Client: What part of the target does this binder cover?

Consultant: It covers a patch of strands and loops on the cytochrome b6-f complex iron-sulfur subunit from Reichenbachiella. The patch includes a phenylalanine, prolines, a histidine and two glutamates. All structures and binding outcomes here are computational estimates, and none has been measured.

Client: The target sequence is: MVCLGAIAGGSVLSSCAKVYYAQYSVENNSIKIAKSEFEERSAVVVKDDRLPAPIYLLKEDESYSAVLMLCTHKECEVAPFGQELHCPCHGSEFTNKGKVLTGPAEEDLKKFKVTTNDTFIFIA

The starting design, a 64-residue minibinder, is: PYDYDEDDPEFRDFLAAQFGEGGPYAEQFREFAERYGRDQAYRAAYRQFRRYLERRRRRRARAQ

Predicted starting complex, target first:
């Protein structure tokens, strides 16, 4: 896929803000992702068929937040949209860290425990 | 539901900066609009704009 933003030539930021699907592995029932996946972006999506929805993994400063992209109202998959996660089924909205902003959903997205070492991020 | 005003210049600036060509979320906007319709994309963007305005008002009130 050719990223249209790249032809603008002026953006060293992710010039095409396309949803990025991270490479990962699974170890001891934990998802393992290299920190290098965040060298050119602040958020990645982890899609694993064993989960009911993808995980939205966000880097803020030196910390990481992982939430399940499954709307708490009627279990539609939420989509990244700007600085928020938007449920297209009934219009629920969540912060990029999963806190509910607009109903009909009334509960935050499921959060995962995140740990790191110097090289890797582990989601459990 | 909040209707949006396409001709509001501050909303148009917000749209261009966040979701327009060269903006950080241009591709997300195009994909969202293709999948769910442009009207829903604009309504979602407008709600984000309103939250941005509210945060700005709160920052200015604290700085005063």
């Amino acid at each position: 896929m050719v990223c249209l933003g790249a032809i603008a030539g002026g953006s060293v930021l992710s010039s095409c803000a396309k949803v990025y699907y991270a490479q990962y592995s699974v170890e001891n029932n934990s998802i393992k992702i290299a920190k290098s996946e965040f060298e050119e972006r602040s958020a990645v999506v982890v899609k694993d068929d064993r989960l009911p929805a993808p995980i939205y993994l966000l880097k803020e400063d030196e910390s990481y937040s992982a939430v399940l992209m499954l709307c708490t109202h009627k279990e539609c998959e939420v989509a990244p949209f700007g600085q928020e996660l938007h449920c297209p089924c009934h219009g629920s909205e969540f912060t990029n860290k999963g806190k509910v902003l607009t109903g009909p959903a009334e509960e935050d997205l499921k959060k995962f425990k995140v740990t790191t070492n110097d090289t890797f991020i582990f989601i459990a | 539901p909040y209707d949006y005003d396409e001709d509001d210049p501050e909303f148009r600036d917000f749209l261009a900066a966040q979701f327009g060509e060269g903006g950080p979320y241009a591709e997300q906007f195009r994909e969202f609009a293709e999948r769910y319709g442009r009207d829903q994309a604009y309504r979602a963007a407008y709600r984000q704009f309103r939250r941005y305005l509210e945060r700005r008002r709160r920052r200015r009130a604290r700085a005063q």

How do they fit together?

Consultant: The binder's F19, F29, F32, A41, A44, A45 and Q48 gather around the target's F81. Its Y25 and Q28 meet the target's stretch from P80 to Q83, and its Y36 rests on P88. From the third helix, R47 and R51 form salt bridges to the target's E93, and R51 also pairs with E84.

Client: The first step is F to M at binder position 32. What happens?

Consultant: F32, in the second helix, lies against the target's F81 and H86. The mutation is predicted to boost binding, so this design becomes the incumbent, the one to beat. M32 keeps both partners, while the binder's Q28 gains contact with F81, its Q40 reaches P88, and its A41 eases away from F81. A flexible hydrophobic chain may let the neighbors settle better than a rigid ring does.

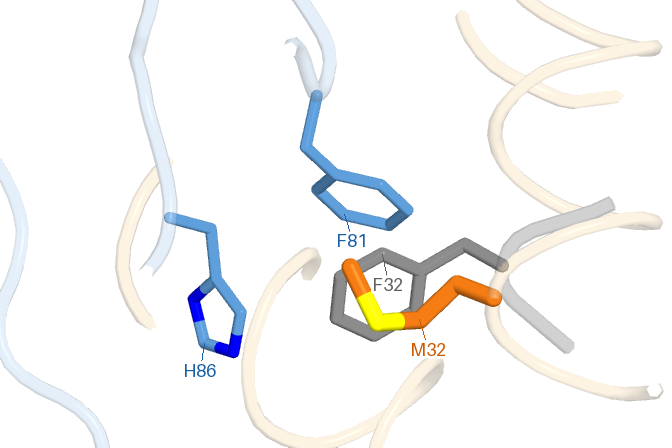
F to M at position 32 beside the target's F81 and H86, with the old side chain gray, the new one orange and target residues blue. These views use one predicted model apiece and draw its polar contacts as dashes; the discussion ignores those that don't recur across predictions.

Client: What about Q to F at position 28 with R to E at position 51?

Consultant: Q28 touches the target's P80 and F81 and hydrogen-bonds to the G82 backbone. R51 pairs with E84 and E93, leans on L101 and hydrogen-bonds to T102. The variant comes out far behind in the prediction, with no reliable placement on the target. Phenylalanine cannot make that backbone bond, and glutamate would face two like charges, so either mutation could be responsible.

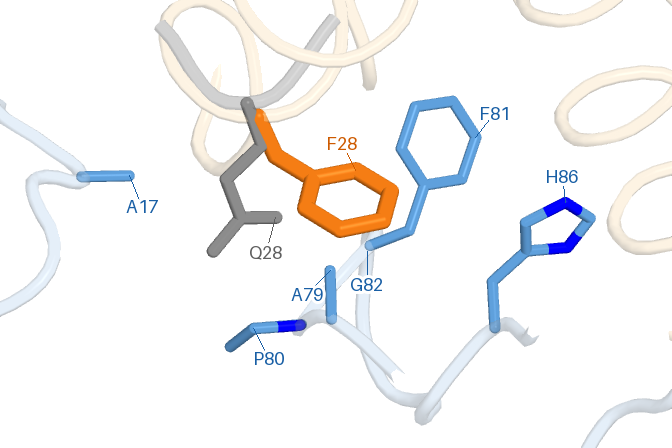
Q to F at position 28, overlaid on the incumbent's pose near the target's P80, F81 and G82.

Client: And Y to S at position 25 with Q to S at position 28?

Consultant: Y25, in a binder loop, covers the target's G82 and Q83, next to Q28's contacts with P80, F81 and G82. Together the mutations are predicted to diminish binding, and the binder's position becomes uncertain. Serines are probably too short to cover this stretch, though their separate effects are unknown.

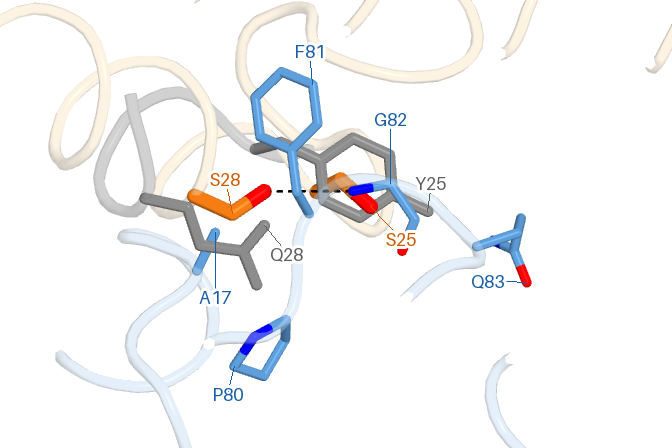
Y to S at position 25 and Q to S at position 28, near the target's P80, F81, G82 and Q83.

Client: How does A to D at position 45 fare?

Consultant: A45, in the third helix, only grazes the target's F81. Predicted binding falls sharply, and no dependable pose emerges. A likely reason is that aspartate brings a charge and extra bulk into a hydrophobic space.

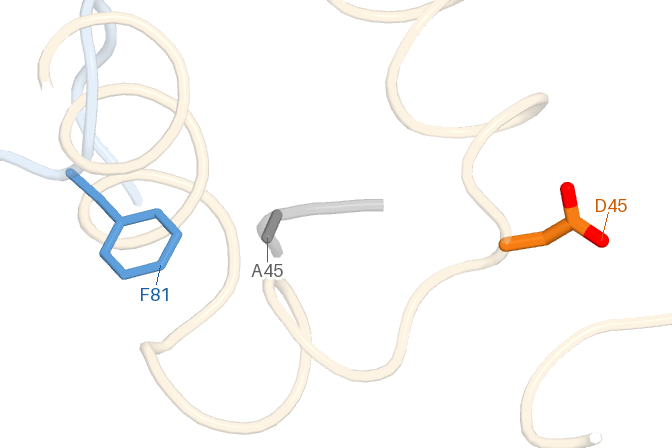
A to D at position 45, overlaid on the incumbent's pose beside the target's F81.

Client: What does E to D at position 27 do?

Consultant: E27, in the second helix, brushes the target's A17. The prediction is essentially unchanged, and the incumbent stays. D27 brushes K18 instead, and the binder's R51 adds packing against E84. Such a peripheral position seems to accept either acid.

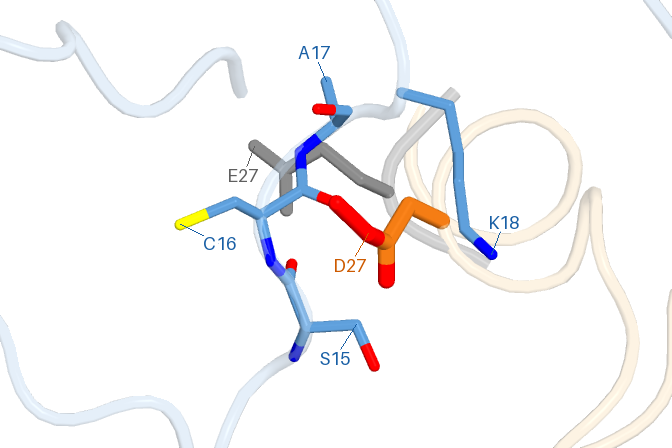
E to D at position 27, near the target's S15, C16, A17 and K18.

Client: What about Y to M at position 25?

Consultant: This replaces the ring lying over the target's G82 and Q83. It is predicted to diminish binding greatly, leaving no trustworthy pose. As the only mutation, it suggests that hydrophobic character is not enough here and that tyrosine's broad, flat shape matters.

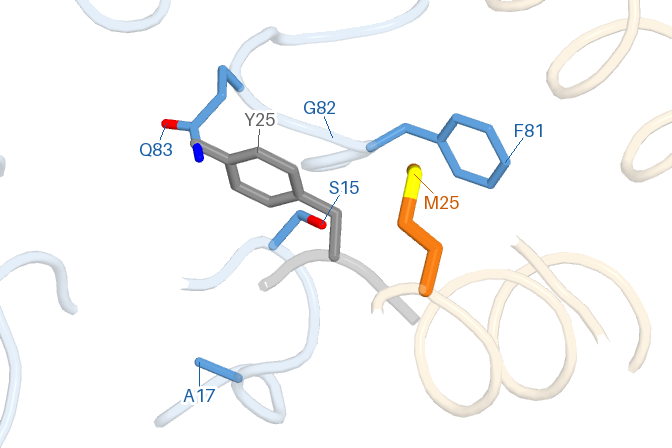
Y to M at position 25, near the target's F81, G82 and Q83.

Client: And A to P at position 41?

Consultant: A41, early in the third helix, now makes only faint contact with the target's F81. Proline comes out ahead in the prediction and joins M32 in the incumbent. P41 packs against F81, so its compact ring may fill a small gap, and proline is often tolerated near the start of a helix.

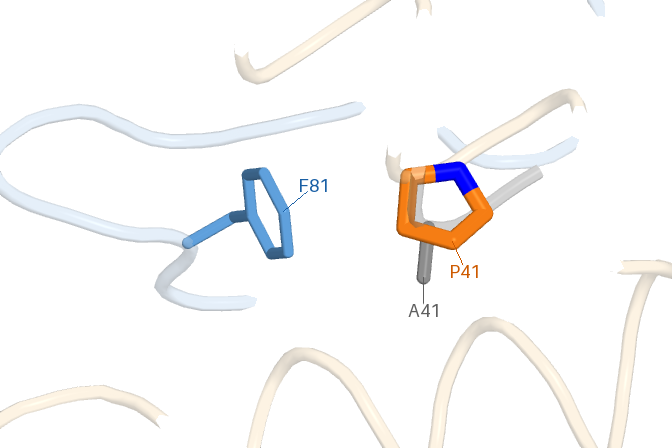
A to P at position 41, beside the target's F81.

Client: What happens with Y to I at position 36?

Consultant: Y36, in the second helix, rests on the target's P88. This variant falls behind in the prediction and is set aside. The binder shifts, taking I36 to the target's H90 and G91. The binder's Y25 trades Q83 for P80 and F81, and its E31 reaches P88, but Q28 loses its bond to G82 and M32 leaves F81. Those losses plausibly outweigh the gains.

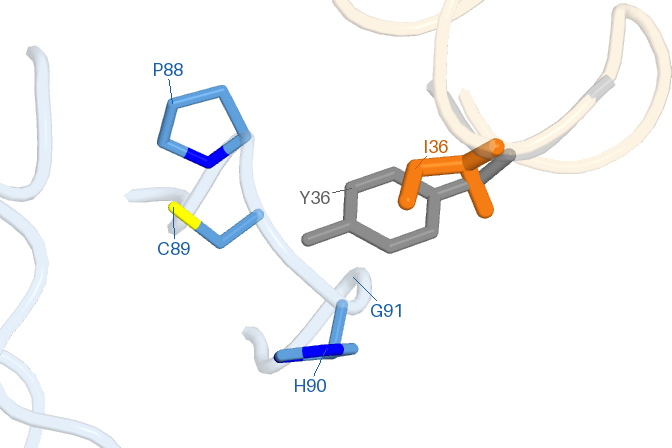
Y to I at position 36, with the earlier binder overlaid on the new pose near the target's P88, C89, H90 and G91.

Client: How about Q to N at position 18?

Consultant: Q18, in the first helix, just reaches the target's Q83. Predicted binding stays about level, and the incumbent keeps its glutamine. The shorter N18 has no consistent target contact, suggesting that the original touch contributes little.

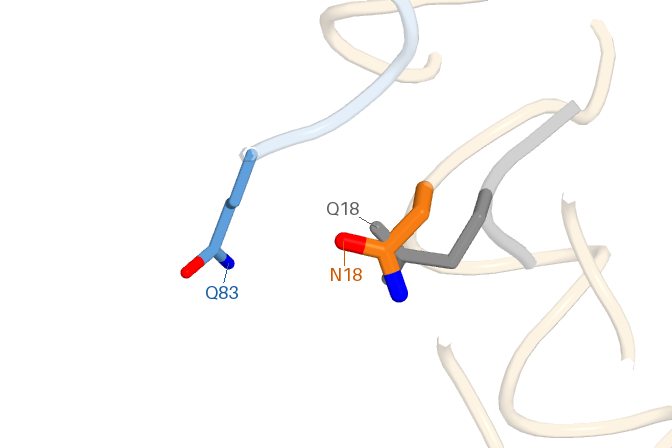
Q to N at position 18, near the target's Q83.

Client: What of P to L at position 41 with A to P at position 44?

Consultant: Both residues sit against the target's F81. The pair is predicted to diminish binding. L41 and P44 still touch F81, P44 adds H86, and the binder's Q48 gains a bond to the Q83 backbone, but its Q40 loses both packing and a backbone bond at P88. That loss may matter, as may a proline deeper in the helix, and neither mutation can be singled out.

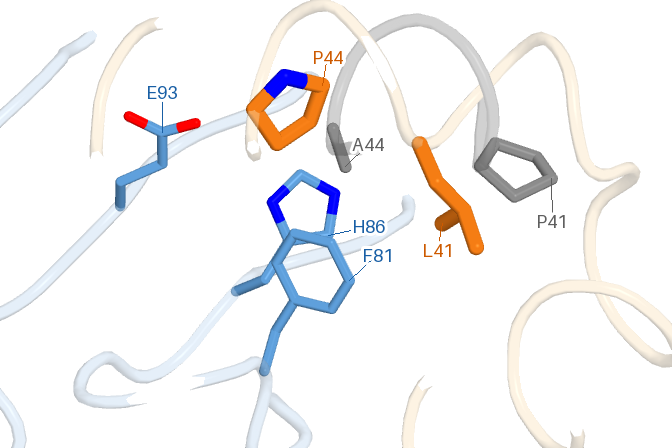
P to L at position 41 and A to P at position 44, near the target's F81, H86 and E93.

Client: And Q to R at position 48?

Consultant: Q48, in the third helix, hydrogen-bonds to the backbone of the target's F81 and nestles against F81 and E84. Arginine comes out well behind in the prediction, without a convincing pose. Despite the acids nearby, this spot appears to need the size and bonding geometry of glutamine's amide.

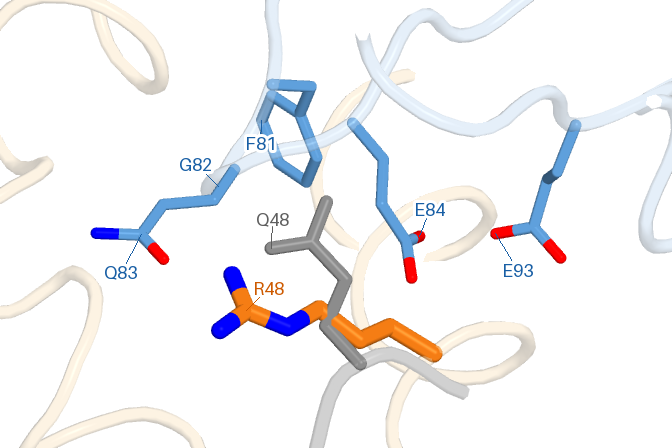
Q to R at position 48, near the target's F81, Q83, E84 and E93.

Client: What about A to S at position 44 with A to L at position 45?

Consultant: A44 packs against the target's F81, and A45 skims it. The prediction shows a large drop in binding and no settled placement. Serine adds polarity beside the ring and leucine may crowd it, so either could be the cause.

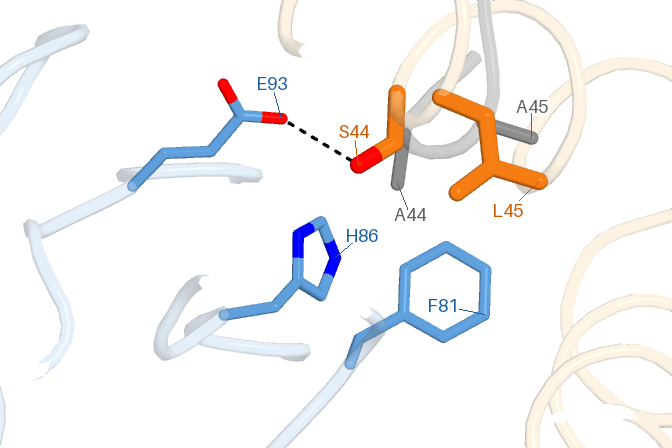
A to S at position 44 and A to L at position 45, near the target's F81, H86 and E93.

Client: How does R to H at position 47 do?

Consultant: R47 lies along the target's E93 and forms a salt bridge with it. Histidine is predicted to boost binding and enters the incumbent alongside M32 and P41. H47 keeps the packing and hydrogen-bonds to E93, while the binder's Q40 gains packing on H86 and its Q48 bonds to the Q83 backbone. The shorter side chain may let the helix seat more snugly.

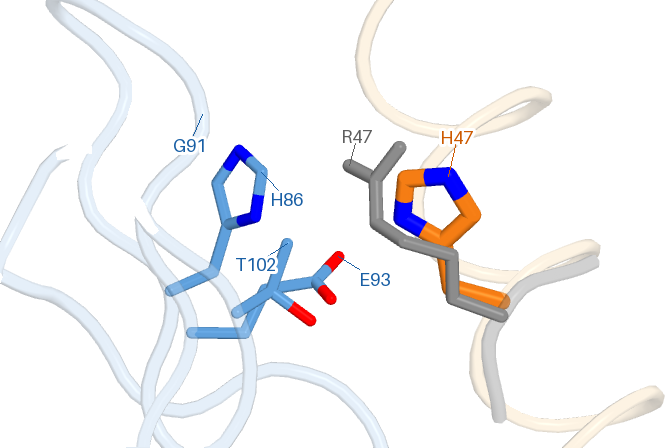
R to H at position 47, near the target's H86, G91, E93 and T102.

Client: What follows from Y to H at position 25 with Q to S at position 40?

Consultant: Y25 covers the target's G82 and Q83. Q40, in the third helix, touches H86 and P88, hydrogen-bonding to H86 and to the P88 backbone. This pair lands far behind in the prediction. H25 still meets G82 and now hydrogen-bonds to Q83, but S40 has no lasting contact, and the binder's Q48 loses its Q83 bond. The smaller ring, the shortened residue 40 or both could explain the drop.

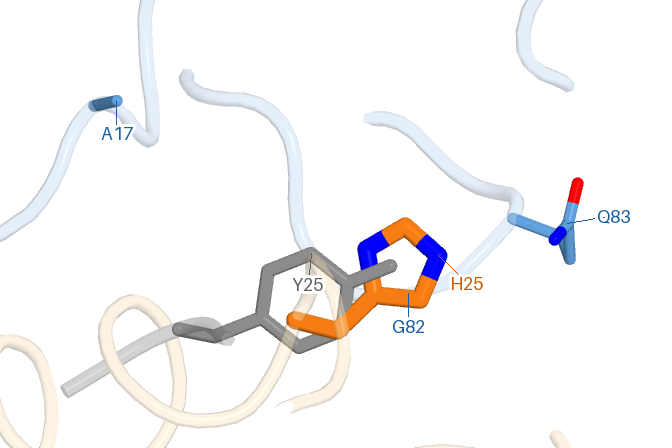
Y to H at position 25, near the target's A17, G82 and Q83.

Client: And Y to I at position 36 with P to A at position 41?

Consultant: Y36 sits on the target's P88, and P41 on F81. The combination comes out ahead in the prediction and becomes the incumbent. This time I36 stays on P88, joined by the binder's R35. A41 only grazes F81, while the binder's Q28 leaves F81 and its Q40 leaves H86. These contacts do not readily explain the gain. Earlier, isoleucine alone lost out and proline beat alanine, so the effects seem to depend on the surrounding residues, which now include H47.

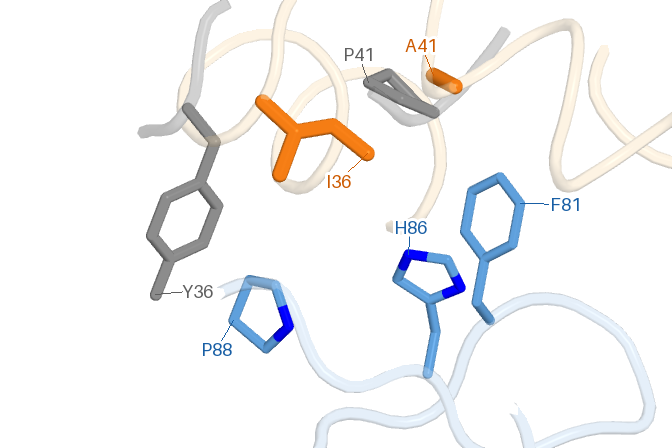
Y to I at position 36 and P to A at position 41, near the target's F81, H86 and P88.

Client: What does A to Y at position 44 do?

Consultant: A44 sits directly against the target's F81. The mutation is predicted to diminish binding severely, and no credible pose remains. There is probably no room for a large ring where the helix comes this close to the target.

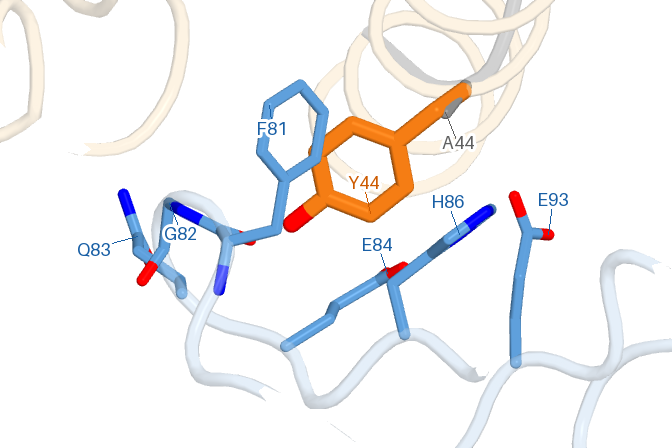
A to Y at position 44, overlaid on the incumbent's pose near the target's F81, E84, H86 and E93.

Client: And E to D at position 21?

Consultant: E21 is in a binder loop with no regular target contact. The prediction hardly moves, so the incumbent stands. D21 makes no regular contact either, which fits a position outside the interface.

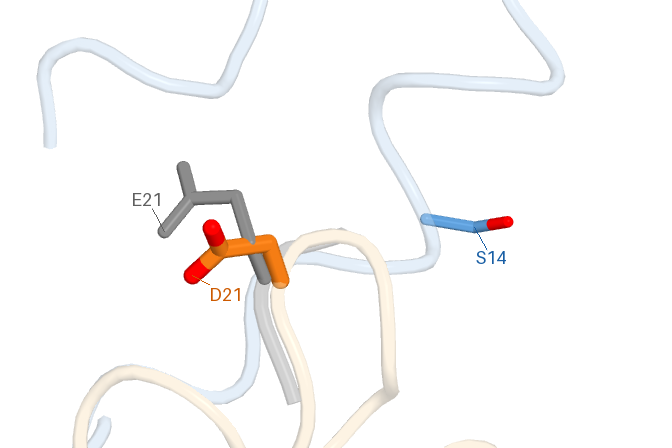
E to D at position 21, with the target's S14.

Client: Which design is best overall?

Consultant: It carries F to M at position 32, Y to I at position 36 and R to H at position 47, with position 41 back to alanine. It comes out far ahead of the start in the prediction, and its interface is modelled with confidence.

Its sequence is: PYDYDEDDPEFRDFLAAQFGEGGPYAEQFREMAERIGRDQAYRAAYHQFRRYLERRRRRRARAQ

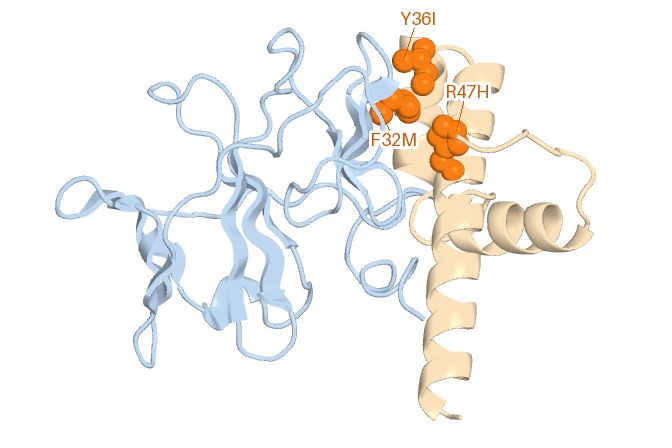
The whole final complex, with the target pale blue, the binder pale orange and side chains that differ from the start as orange spheres.

Client: So what does this target want from a binder?

Consultant: The predictions favor a close hydrophobic fit around the target's F81, made by the binder's F19, F29 and flexible M32, with small alanines at 44 and 45. Along the target's P80 to Q83, they favor tyrosine at binder position 25 and glutamines at 28 and 48 that bond to the backbone. At the acidic edge, they favor the binder's H47 bonding to E93 and its R51 pairing with E84 and E93. Isoleucine at binder position 36 suits the target's P88 in the design that also has A41 and H47, so these positions are best judged together.

The things to avoid are charge or bulk at binder positions 44 and 45, arginine at 48, replacing Y25, and probably an acid at 51 facing the target's glutamates. Conservative mutations at binder positions 18, 21 and 27 make little predicted difference.